The target was small ribosomal subunit protein bS20 from a Chloroflexota bacterium.

Target sequence: MPAAKSMRVQRRRAARNRSVRSFVRTRVTAARSAIDQSPSDEATAESLRAAISALDVATRKGVIHRNQSSRKKSRLTKRLNKALAS

Starting nanobody, numbered sequentially: QVQLQESGGGLVQPGGSLRLSCAASGRTSSAYSMGWFRQAPGKGREFVASIDGITLRTDYTDSVKGRFTISRDNAKNTMYLQMNNLKPEDTATYYCARAKGVPTTLRLSDVDHWGQGTQVTVSS

The predicted pose of the binder on its target:
């Protein structure tokens, strides 16, 4: 009984974590692509905001370490900064 | 090309309020960080406030914290500076600034576009 309940909780948590990580990956990939193609478009700014929000949510849920989230946000922002400055 | 136009400056008594506006025209984007600098006669331009375009995070120089509020309306391509409880030391020409990218805090080296400036005079 206790071991079966613990394994059920672990499986449910793993599935949620995979879903959250997949969502983050999708948003980050979309933002990176938008920055590369059309950095000054409003849609690109919106895509970057969505990626940052997804990273923040994943961090609050404990799915992504704070340091990893900060690094990904910094890299996206630097990428946009460079694309807008050229 | 982007052009920045300030408005809303004027003469006001100590304790008074003014709202500055900065309208952007031309090739605009809400992604760029924007801000306000000011320059008193015989002094360099100093940072007042900034607002980043992505998360709308703001920064302020210490002497204006709690009195000034920066905001932006991306639909109108306009940035604002609400200045409350004005003091004689706030007297300066206020310049709208746009960064070449998305820094949270603006330094002079980050700015690639300036407005013409609007005068704010706080005097009894």
């Amino acid at each position: 009984m206790p071991a079966a309940k613990s394994m059920r909780v672990q499986r449910r948590r793993a599935a949620r974590n995979r879903s959250v990580r997949s969502f983050v990956r999708t948003r980050v990939t979309a933002a990176r692509s938008a920055i590369d193609q059309s950095p000054s478009d409003e849609a690109t700014a919106e895509s970057l905001r969505a990626a940052i929000s997804a990273l923040d949510v994943a961090t609050r849920k404990g799915v992504i370490h704070r340091n990893q989230s900060s690094r990904k946000k910094s890299r996206l922002t630097k990428r946009l900064n460079k694309a807008l400055a050229s | 090309q982007v052009q920045l136009q300030e408005s809303g400056g004027g003469l006001v008594q100590p304790g008074g309020s003014l709202r500055l506006s900065c309208a952007a025209s031309g090739r605009t984007s809400s992604a760029y960080s924007m801000g306000w600098f000011r320059q008193a006669p015989g002094k360099g331009r100093e940072f007042v406030a900034s607002i980043d375009g992505i998360t709308l995070r703001t920064d302020y120089t210490d002497s204006v914290k709690g009195r000034f509020t920066i905001s932006r309306d991306n639909a109108k391509n306009t940035m604002y500076l609400q200045m409350n409880n004005l003091k004689p030391e706030d007297t300066a020409t206020y310049y709208c600034a746009r960064a070449k990218g998305v820094p949270t805090t603006l330094r002079l080296s980050d700015v690639d576009h300036w407005g013409q400036g609007t005068q704010v005079t706080v005097s009894s």

All structures and effects described here were predicted, and none rested on a binding measurement.

## Design 1: positions 29 and 101

Together, p.Ser29Asp in CDR1 and p.Gly101Arg in CDR3 were predicted to destabilize the complex severely. Ser29 had packed against the target's loop residue Ser40 and hydrogen-bonded to its backbone, while Gly101 had only grazed target Asn81 and Leu84. The variant had no reliable pose. Aspartate may have been poorly suited to a site near the target's acidic Asp41 and Glu42.

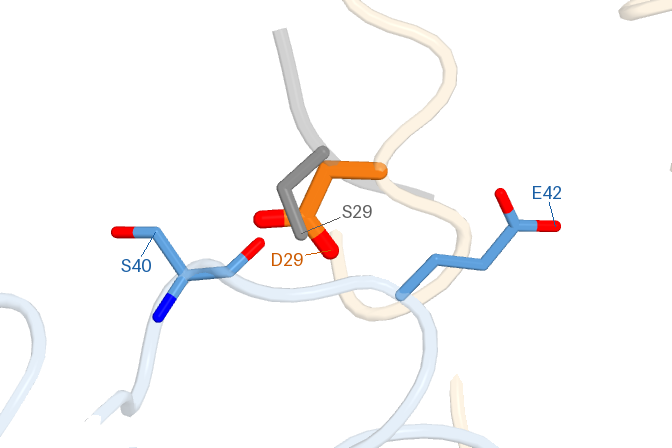
Replacement p.Ser29Asp near Ser40 and Glu42, with the old side chain gray, the new one orange and target residues blue. The close-ups each come from a single predicted structure, whose polar contacts are dashed; a bond that most other predictions lack is treated as absent in the text.

## Design 2: positions 29 and 32

Predicted affinity decreased with p.Ser29Gly and p.Tyr32Ile, both in CDR1. Glycine removed the serine hydroxyl beside target Ser40, and isoleucine replaced a ring that had rested on target Leu84. Either change could have mattered, since no dependable binding geometry emerged to distinguish them.

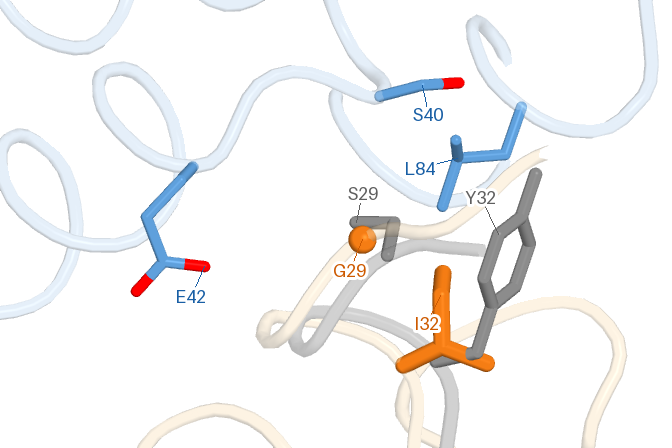
Replacements p.Ser29Gly and p.Tyr32Ile with target Ser40, Glu42 and Leu84.

## Design 3: positions 29, 32 and 101

The combination of p.Ser29Asn, p.Tyr32Gly and p.Gly101Phe was computed to be favorable and became the working design. Asn29 hydrogen-bonded to the backbone of target Pro39 and Asp41 and packed against Ala45, as suited a neutral amide facing an exposed loop. Gly32 gave up the contact with target Leu84, but Phe101 added a ring against target Thr77.

The pose also shifted. Binder Arg27 gained hydrogen bonds to the backbone of target Ala83 and Leu84, and binder Ala31 met Ala45. Binder Ile54 left Ala45 and Leu80, and binder Val102 lost its backbone bond to Asn81. The benefit could not be assigned to any single replacement.

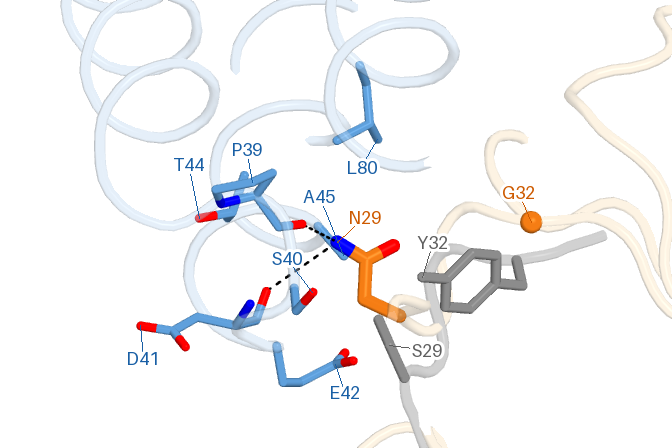
Replacements p.Ser29Asn and p.Tyr32Gly with target Pro39, Asp41, Ala45 and Leu80.

## Design 4: positions 30 and 54

With p.Ser30Thr in CDR1 and p.Ile54Val in CDR2, the modelled interface deteriorated sharply. Ser30 had bonded to target Glu42 and Arg49 through both side chain and backbone, and Ile54 had packed against target Leu48 and Ile52. The variant could not be placed with confidence. Threonine's extra methyl may have crowded the polar site, or valine may have fallen short of the hydrophobic one.

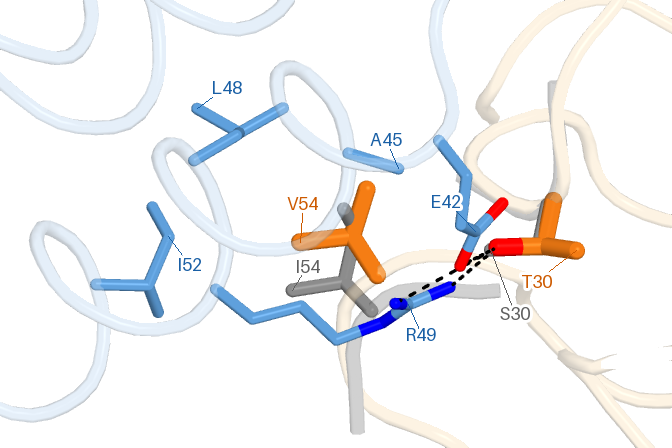
Replacements p.Ser30Thr and p.Ile54Val with target Glu42, Leu48, Arg49 and Ile52.

## Design 5: positions 29 and 105

The reversion p.Asn29Ser, paired with p.Thr105Ser in CDR3, was predicted to stabilize the complex, and both were carried forward. Ser29 lacked asparagine's bonds to the target loop and only brushed Pro39, Ala45, Leu80 and Leu84. Position 105 made no lasting contact in either form. Binder Thr28 gained a backbone bond to target Ser40, and framework Asn74 settled against target Glu42. However, binder Ser30 lost its backbone bond to Glu42 and binder Lys100 left Asn81, so the contacts offered no clear explanation.

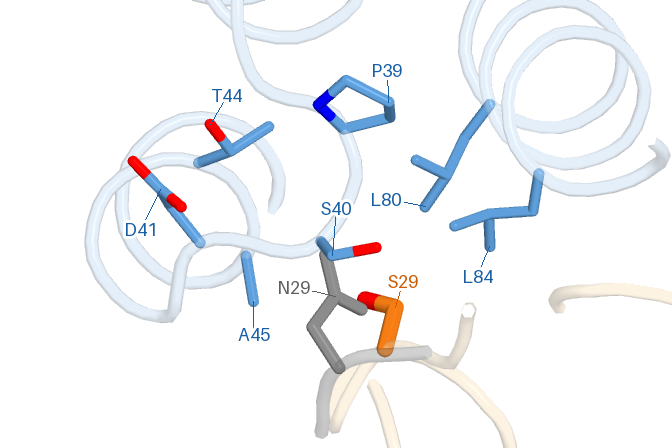
Replacement p.Asn29Ser with target Pro39, Asp41, Ala45, Leu80 and Leu84.

## Design 6: positions 29, 30 and 54

Predicted affinity fell steeply when p.Ser29Gly, p.Ser30Ala and p.Ile54Val were combined. Ser29 had been only lightly engaged, but alanine removed the Ser30 hydroxyl that bonded to target Glu42 and Arg49. Valine again shortened the side chain facing target Leu48 and Ile52. Weakening polar and hydrophobic contacts together plausibly explained the absence of a trustworthy pose.

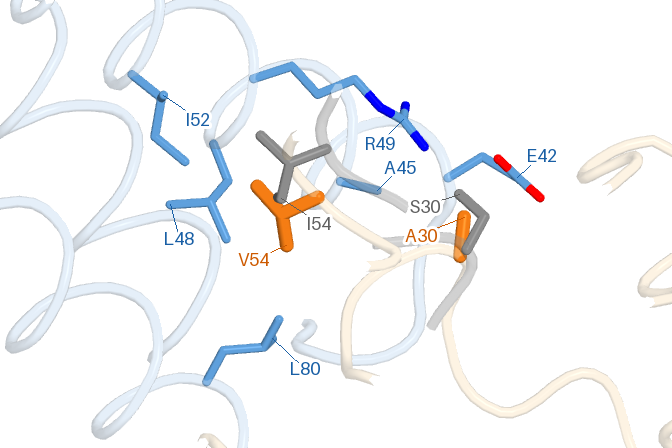
Replacements p.Ile54Val and p.Ser30Ala with target Glu42, Leu48, Arg49 and Ile52.

## Design 7: positions 30, 53, 54 and 101

The set p.Ser30Ala, p.Gly53Asp, p.Ile54Thr and p.Phe101Gln was computed to be highly unfavorable. Ser30 and the backbone of CDR2 Gly53 had both held target Arg49, Ile54 had covered Leu48 and Ile52, and Phe101 had by then only skimmed Asn81. No convincing pose remained. The missing hydroxyl and a polar threonine on a hydrophobic patch were both possible causes.

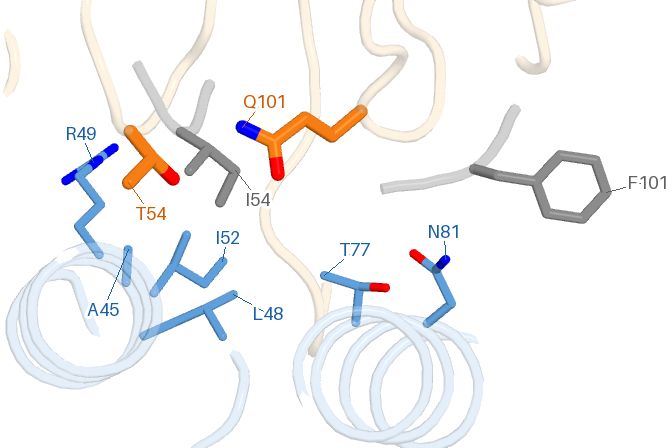
Replacements p.Ile54Thr and p.Phe101Gln laid onto the earlier pose, with target Leu48, Ile52, Thr77 and Asn81.

## Design 8: positions 29 and 31

Introducing p.Ser29Tyr and p.Ala31Leu into CDR1 was predicted to destabilize the complex greatly. Both original residues had touched the target lightly, Ser29 near Pro39 and Leu84, and Ala31 near Ala45, Leu48, Arg49 and Leu80. The bulkier variant found no reliable placement, suggesting that light contact did not imply spare room.

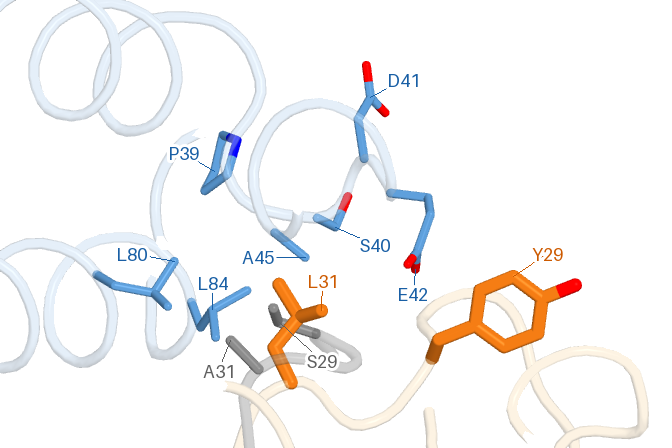
Replacements p.Ala31Leu and p.Ser29Tyr with target Pro39, Ala45, Leu80 and Leu84.

## Design 9: positions 27 and 103

Predicted affinity was essentially unchanged by p.Arg27Met in CDR1 and p.Pro103Gln in CDR3, and neither was retained. Arg27's bond to the backbone of target Ala83 and Pro103's packing on target Thr77 both vanished, with no steady contact from the new residues. In a shifted pose, binder Thr28 and Ser30 gained backbone bonds to target Glu42, while Thr28 released Ser40 and binder Asn74 left Glu42. Binder Ile54 exchanged Ile52 for Ala45. Gains and losses apparently balanced.

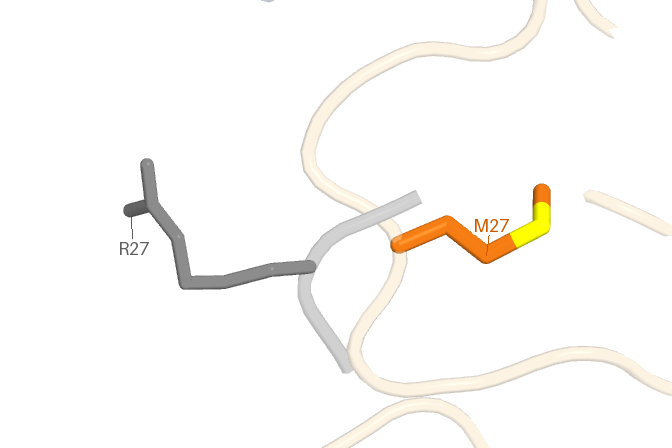
Replacement p.Arg27Met, with the old binder laid onto the new pose and no target residue close enough to draw.

## Design 10: positions 27 and 53

The modelled interface deteriorated drastically with p.Arg27Gln and p.Gly53Tyr, leaving no credible pose. Arg27 had bonded to the backbone of target Ala83, but Design 9 had shed that bond without net cost. Suspicion therefore fell on position 53, where a tyrosine ring may have obstructed the backbone's approach to target Arg49.

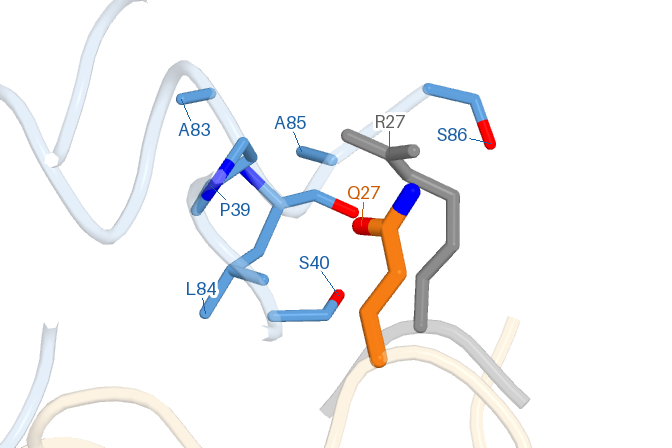
Replacement p.Arg27Gln laid onto the earlier pose, with target Ser40, Ala83 and Leu84.

## Design 11: positions 29, 57 and 108

Combining p.Ser29Asn with p.Arg57Ser in CDR2 and p.Leu108Glu in CDR3 was computed to be unfavorable. Asn29 turned serine's glancing contacts into a bond to the backbone of target Pro39 and packing on Ala45. Positions 57 and 108 had no persistent target contact before or after. Binder Thr28 lost Ser40 and binder Asn74 lost Glu42, undoing the gains of Design 5, which may have outweighed the new bond.

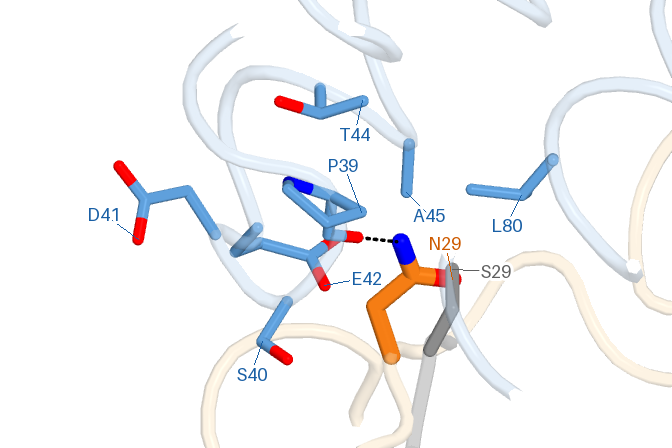
Replacement p.Ser29Asn with target Pro39, Ser40, Glu42 and Ala45.

## Design 12: positions 28 and 31

A large decrease in predicted affinity followed p.Thr28Ile and p.Ala31Leu in CDR1. Thr28 had bonded to target Ser40 through its backbone, which isoleucine could in principle also do. Ala31 had lain close to target Ala45, Leu48, Arg49 and Leu80. As in Design 8, the pose became uncertain, consistent with leucine being too large at position 31, although it was never tested alone.

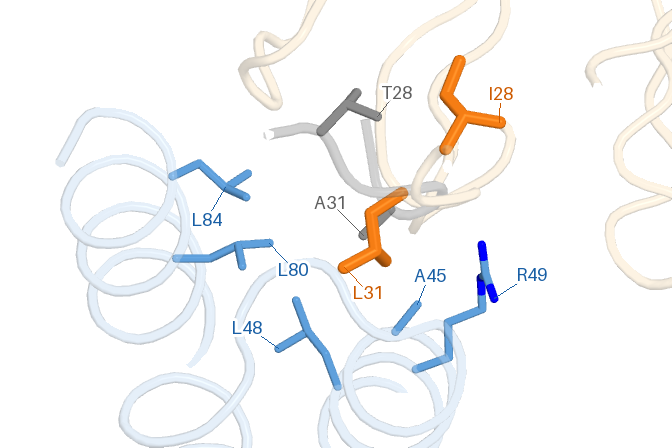
Replacements p.Ala31Leu and p.Thr28Ile with target Ala45, Leu48, Arg49 and Leu80.

## Design 13: positions 103 and 108

The modelled interface improved with p.Pro103Glu and p.Leu108Glu, and both entered the working design. Pro103's packing on target Thr77 was lost, and neither glutamate made steady contact. The pose shifted so that binder Ser30 regained its backbone bond to target Glu42, Ile54 reached Ala45, and Thr55 packed against Ile52. Binder Arg27, Thr28 and Asn74 released Ala83, Ser40 and Glu42, respectively. Closer CDR2 packing, or long-range attraction between the glutamates and this basic target, may have supplied the gain.

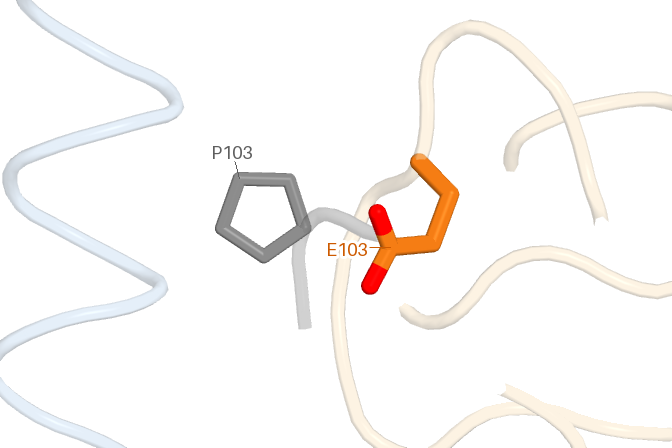
Replacement p.Pro103Glu, with the old binder laid onto the new pose and no target residue within drawing range.

## Design 14: positions 54 and 100

The pair p.Ile54Glu and p.Lys100Ile was predicted to be strongly destabilizing. Ile54 had been nestled among target Ala45, Leu48, Ile52, Thr77 and Leu80, a largely nonpolar site where burying a carboxylate would be costly. Lys100 in CDR3 had packed on target Leu84 and bonded to its backbone, which an isoleucine side chain could not do. No well-defined pose was obtained.

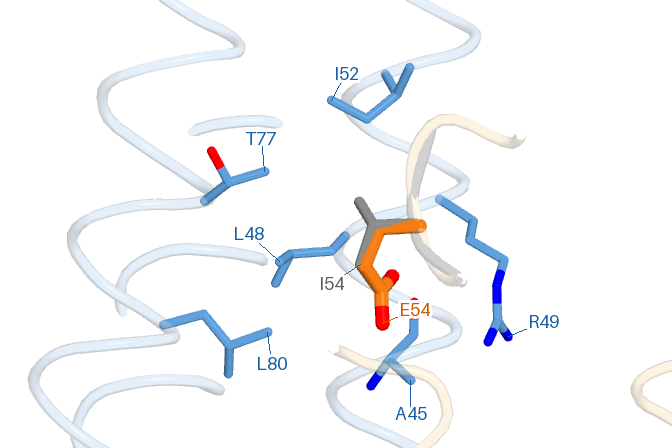
Replacement p.Ile54Glu laid onto the earlier pose, with target Ala45, Leu48, Ile52, Thr77 and Leu80.

## Design 15: positions 29, 54 and 102

Predicted affinity dropped sharply with p.Ser29Thr, p.Ile54Tyr and p.Val102Ile, and the binding geometry became unreliable. Ser29 had skirted the target loop, Ile54 had occupied the hydrophobic patch, and CDR3 Val102 had packed on target Thr77 while its backbone bonded to Asn81. Every replacement added bulk. Alongside the smaller and charged residues tried earlier, tyrosine suggested that position 54 required a close match in shape.

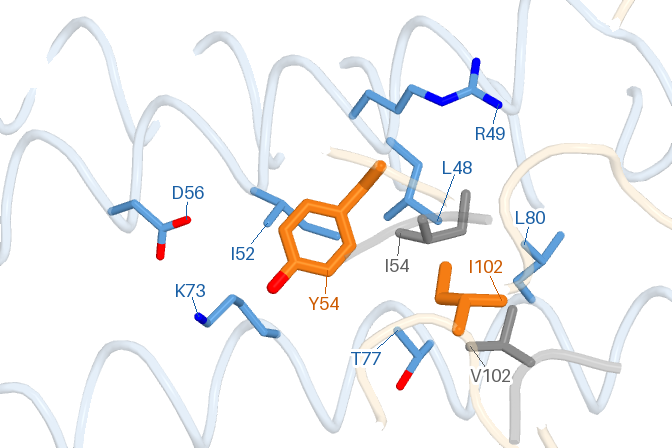
Replacements p.Ile54Tyr and p.Val102Ile with target Leu48, Ile52, Thr77 and Leu80.

## Design 16: positions 28 and 53

Together, p.Thr28Tyr and p.Gly53Asp were computed to be very unfavorable. Thr28 had only brushed target Glu42, whereas the Gly53 backbone had bonded to target Arg49. Aspartate might have been expected to pair with that arginine, yet no secure pose appeared. As in Designs 7 and 10, position 53 may have lacked room for a side chain.

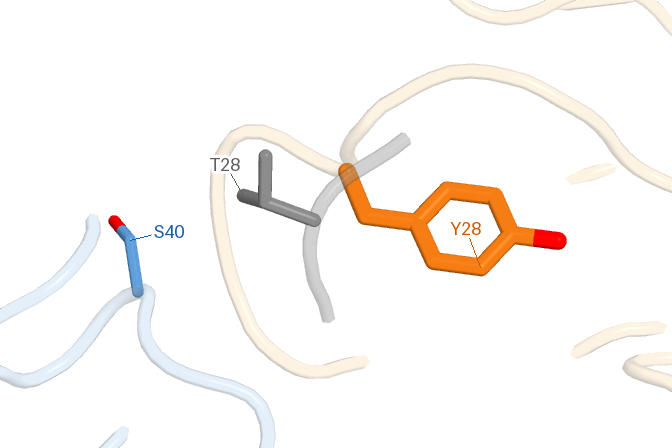
Replacement p.Thr28Tyr laid onto the earlier pose, with target Ser40.

## Design 17: positions 29, 30 and 102

With p.Ser29Leu, p.Ser30Tyr and p.Val102Leu, the modelled interface deteriorated severely. Leucine brought a hydrophobic group to the polar target loop that Ser29 had grazed, and reshaped the residue resting on target Thr77. Tyrosine retained a hydroxyl, but probably held it too far out to reproduce Ser30's bonds to target Glu42 and Arg49. The variant could not be positioned reliably.

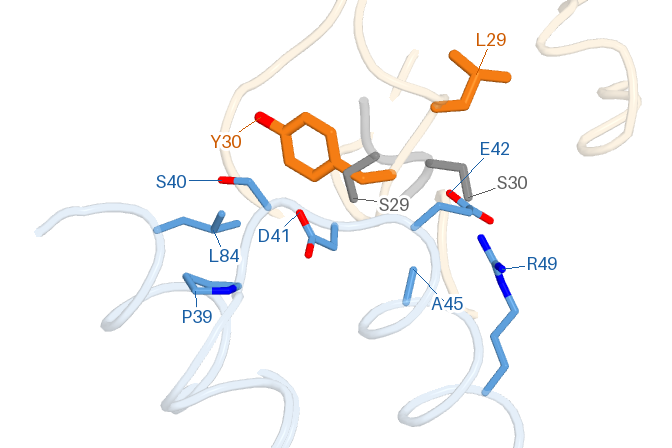
Replacements p.Ser30Tyr and p.Ser29Leu with target Ser40, Glu42, Ala45 and Arg49.

## Design 18: positions 29, 55, 56 and 104

Predicted affinity increased with p.Ser29Asn, p.Thr55Ile, p.Leu56Asp and p.Thr104Pro, and all were kept. Where serine had made glancing contact, Asn29 bonded to the backbone of target Pro39 and Ser40 and packed on Ser40. In CDR2, Ile55 extended threonine's contact with target Ile52 to Lys73 and Thr77, plausibly enlarging the hydrophobic seal beside Ile54. Positions 56 and 104 still lacked stable contacts. The combination prevailed even though framework Arg72 came near the like-charged target Arg49.

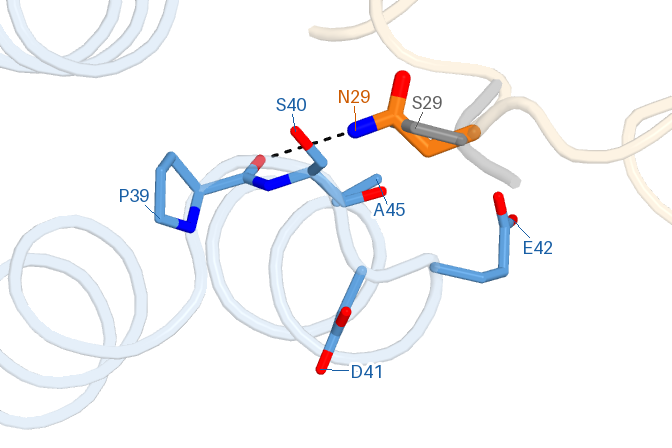
Replacement p.Ser29Asn with target Pro39, Ser40, Asp41 and Glu42.

## What the predictions favored

Design 18 was the best overall, with a confidently modelled interface and much higher predicted affinity than the starting nanobody. It carried p.Ser29Asn, p.Tyr32Gly, p.Thr55Ile, p.Leu56Asp, p.Gly101Phe, p.Pro103Glu, p.Thr104Pro, p.Thr105Ser and p.Leu108Glu.

Final sequence: QVQLQESGGGLVQPGGSLRLSCAASGRTNSAGSMGWFRQAPGKGREFVASIDGIIDRTDYTDSVKGRFTISRDNAKNTMYLQMNNLKPEDTATYYCARAKFVEPSLRESDVDHWGQGTQVTVSS

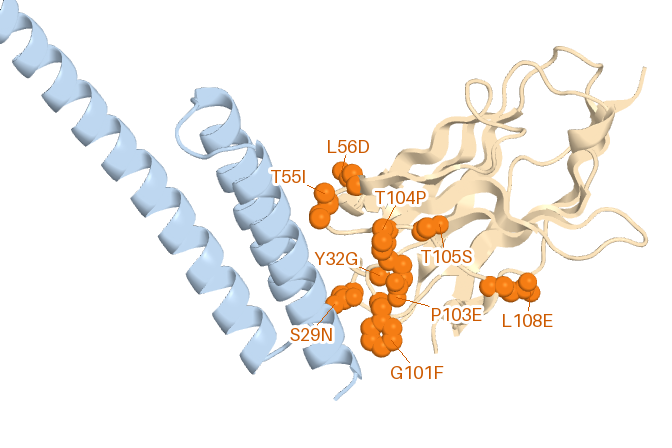
The final complex, with the target pale blue, the binder pale orange and side chains differing from the start as orange spheres.

Because replacements were always grouped, individual preferences remained inferences. Around the target's helical Glu42 and Arg49, the predictions favored a compact polar arrangement: Ser30 bonded to both, while the Gly53 backbone and framework Asn74 also held Arg49. Beside the Pro39–Asp41 loop, position 29 suited asparagine or serine, with neither consistently ahead.

The helical surface of target Ala45, Leu48, Ile52, Lys73 and Thr77 favored branched aliphatic side chains, supplied by Ile54 and Ile55. In CDR3, Lys100 offered a long hydrogen-bond donor to the backbone of target Leu84, Phe101 laid a ring across Asn81, Leu84 and Ala85, and Val102 packed on Thr77 while bonding to Asn81 through its backbone. Acidic residues were accommodated at positions 56, 103 and 108, away from direct contact.

The predictions argued against bulky residues at binder positions 28 to 31, acidic residues at 29, 53 or 54, and enlargement of Val102. Above all, they favored retaining Ser30, Gly53 and Ile54, since every design that altered any of them was computed to be far less favorable.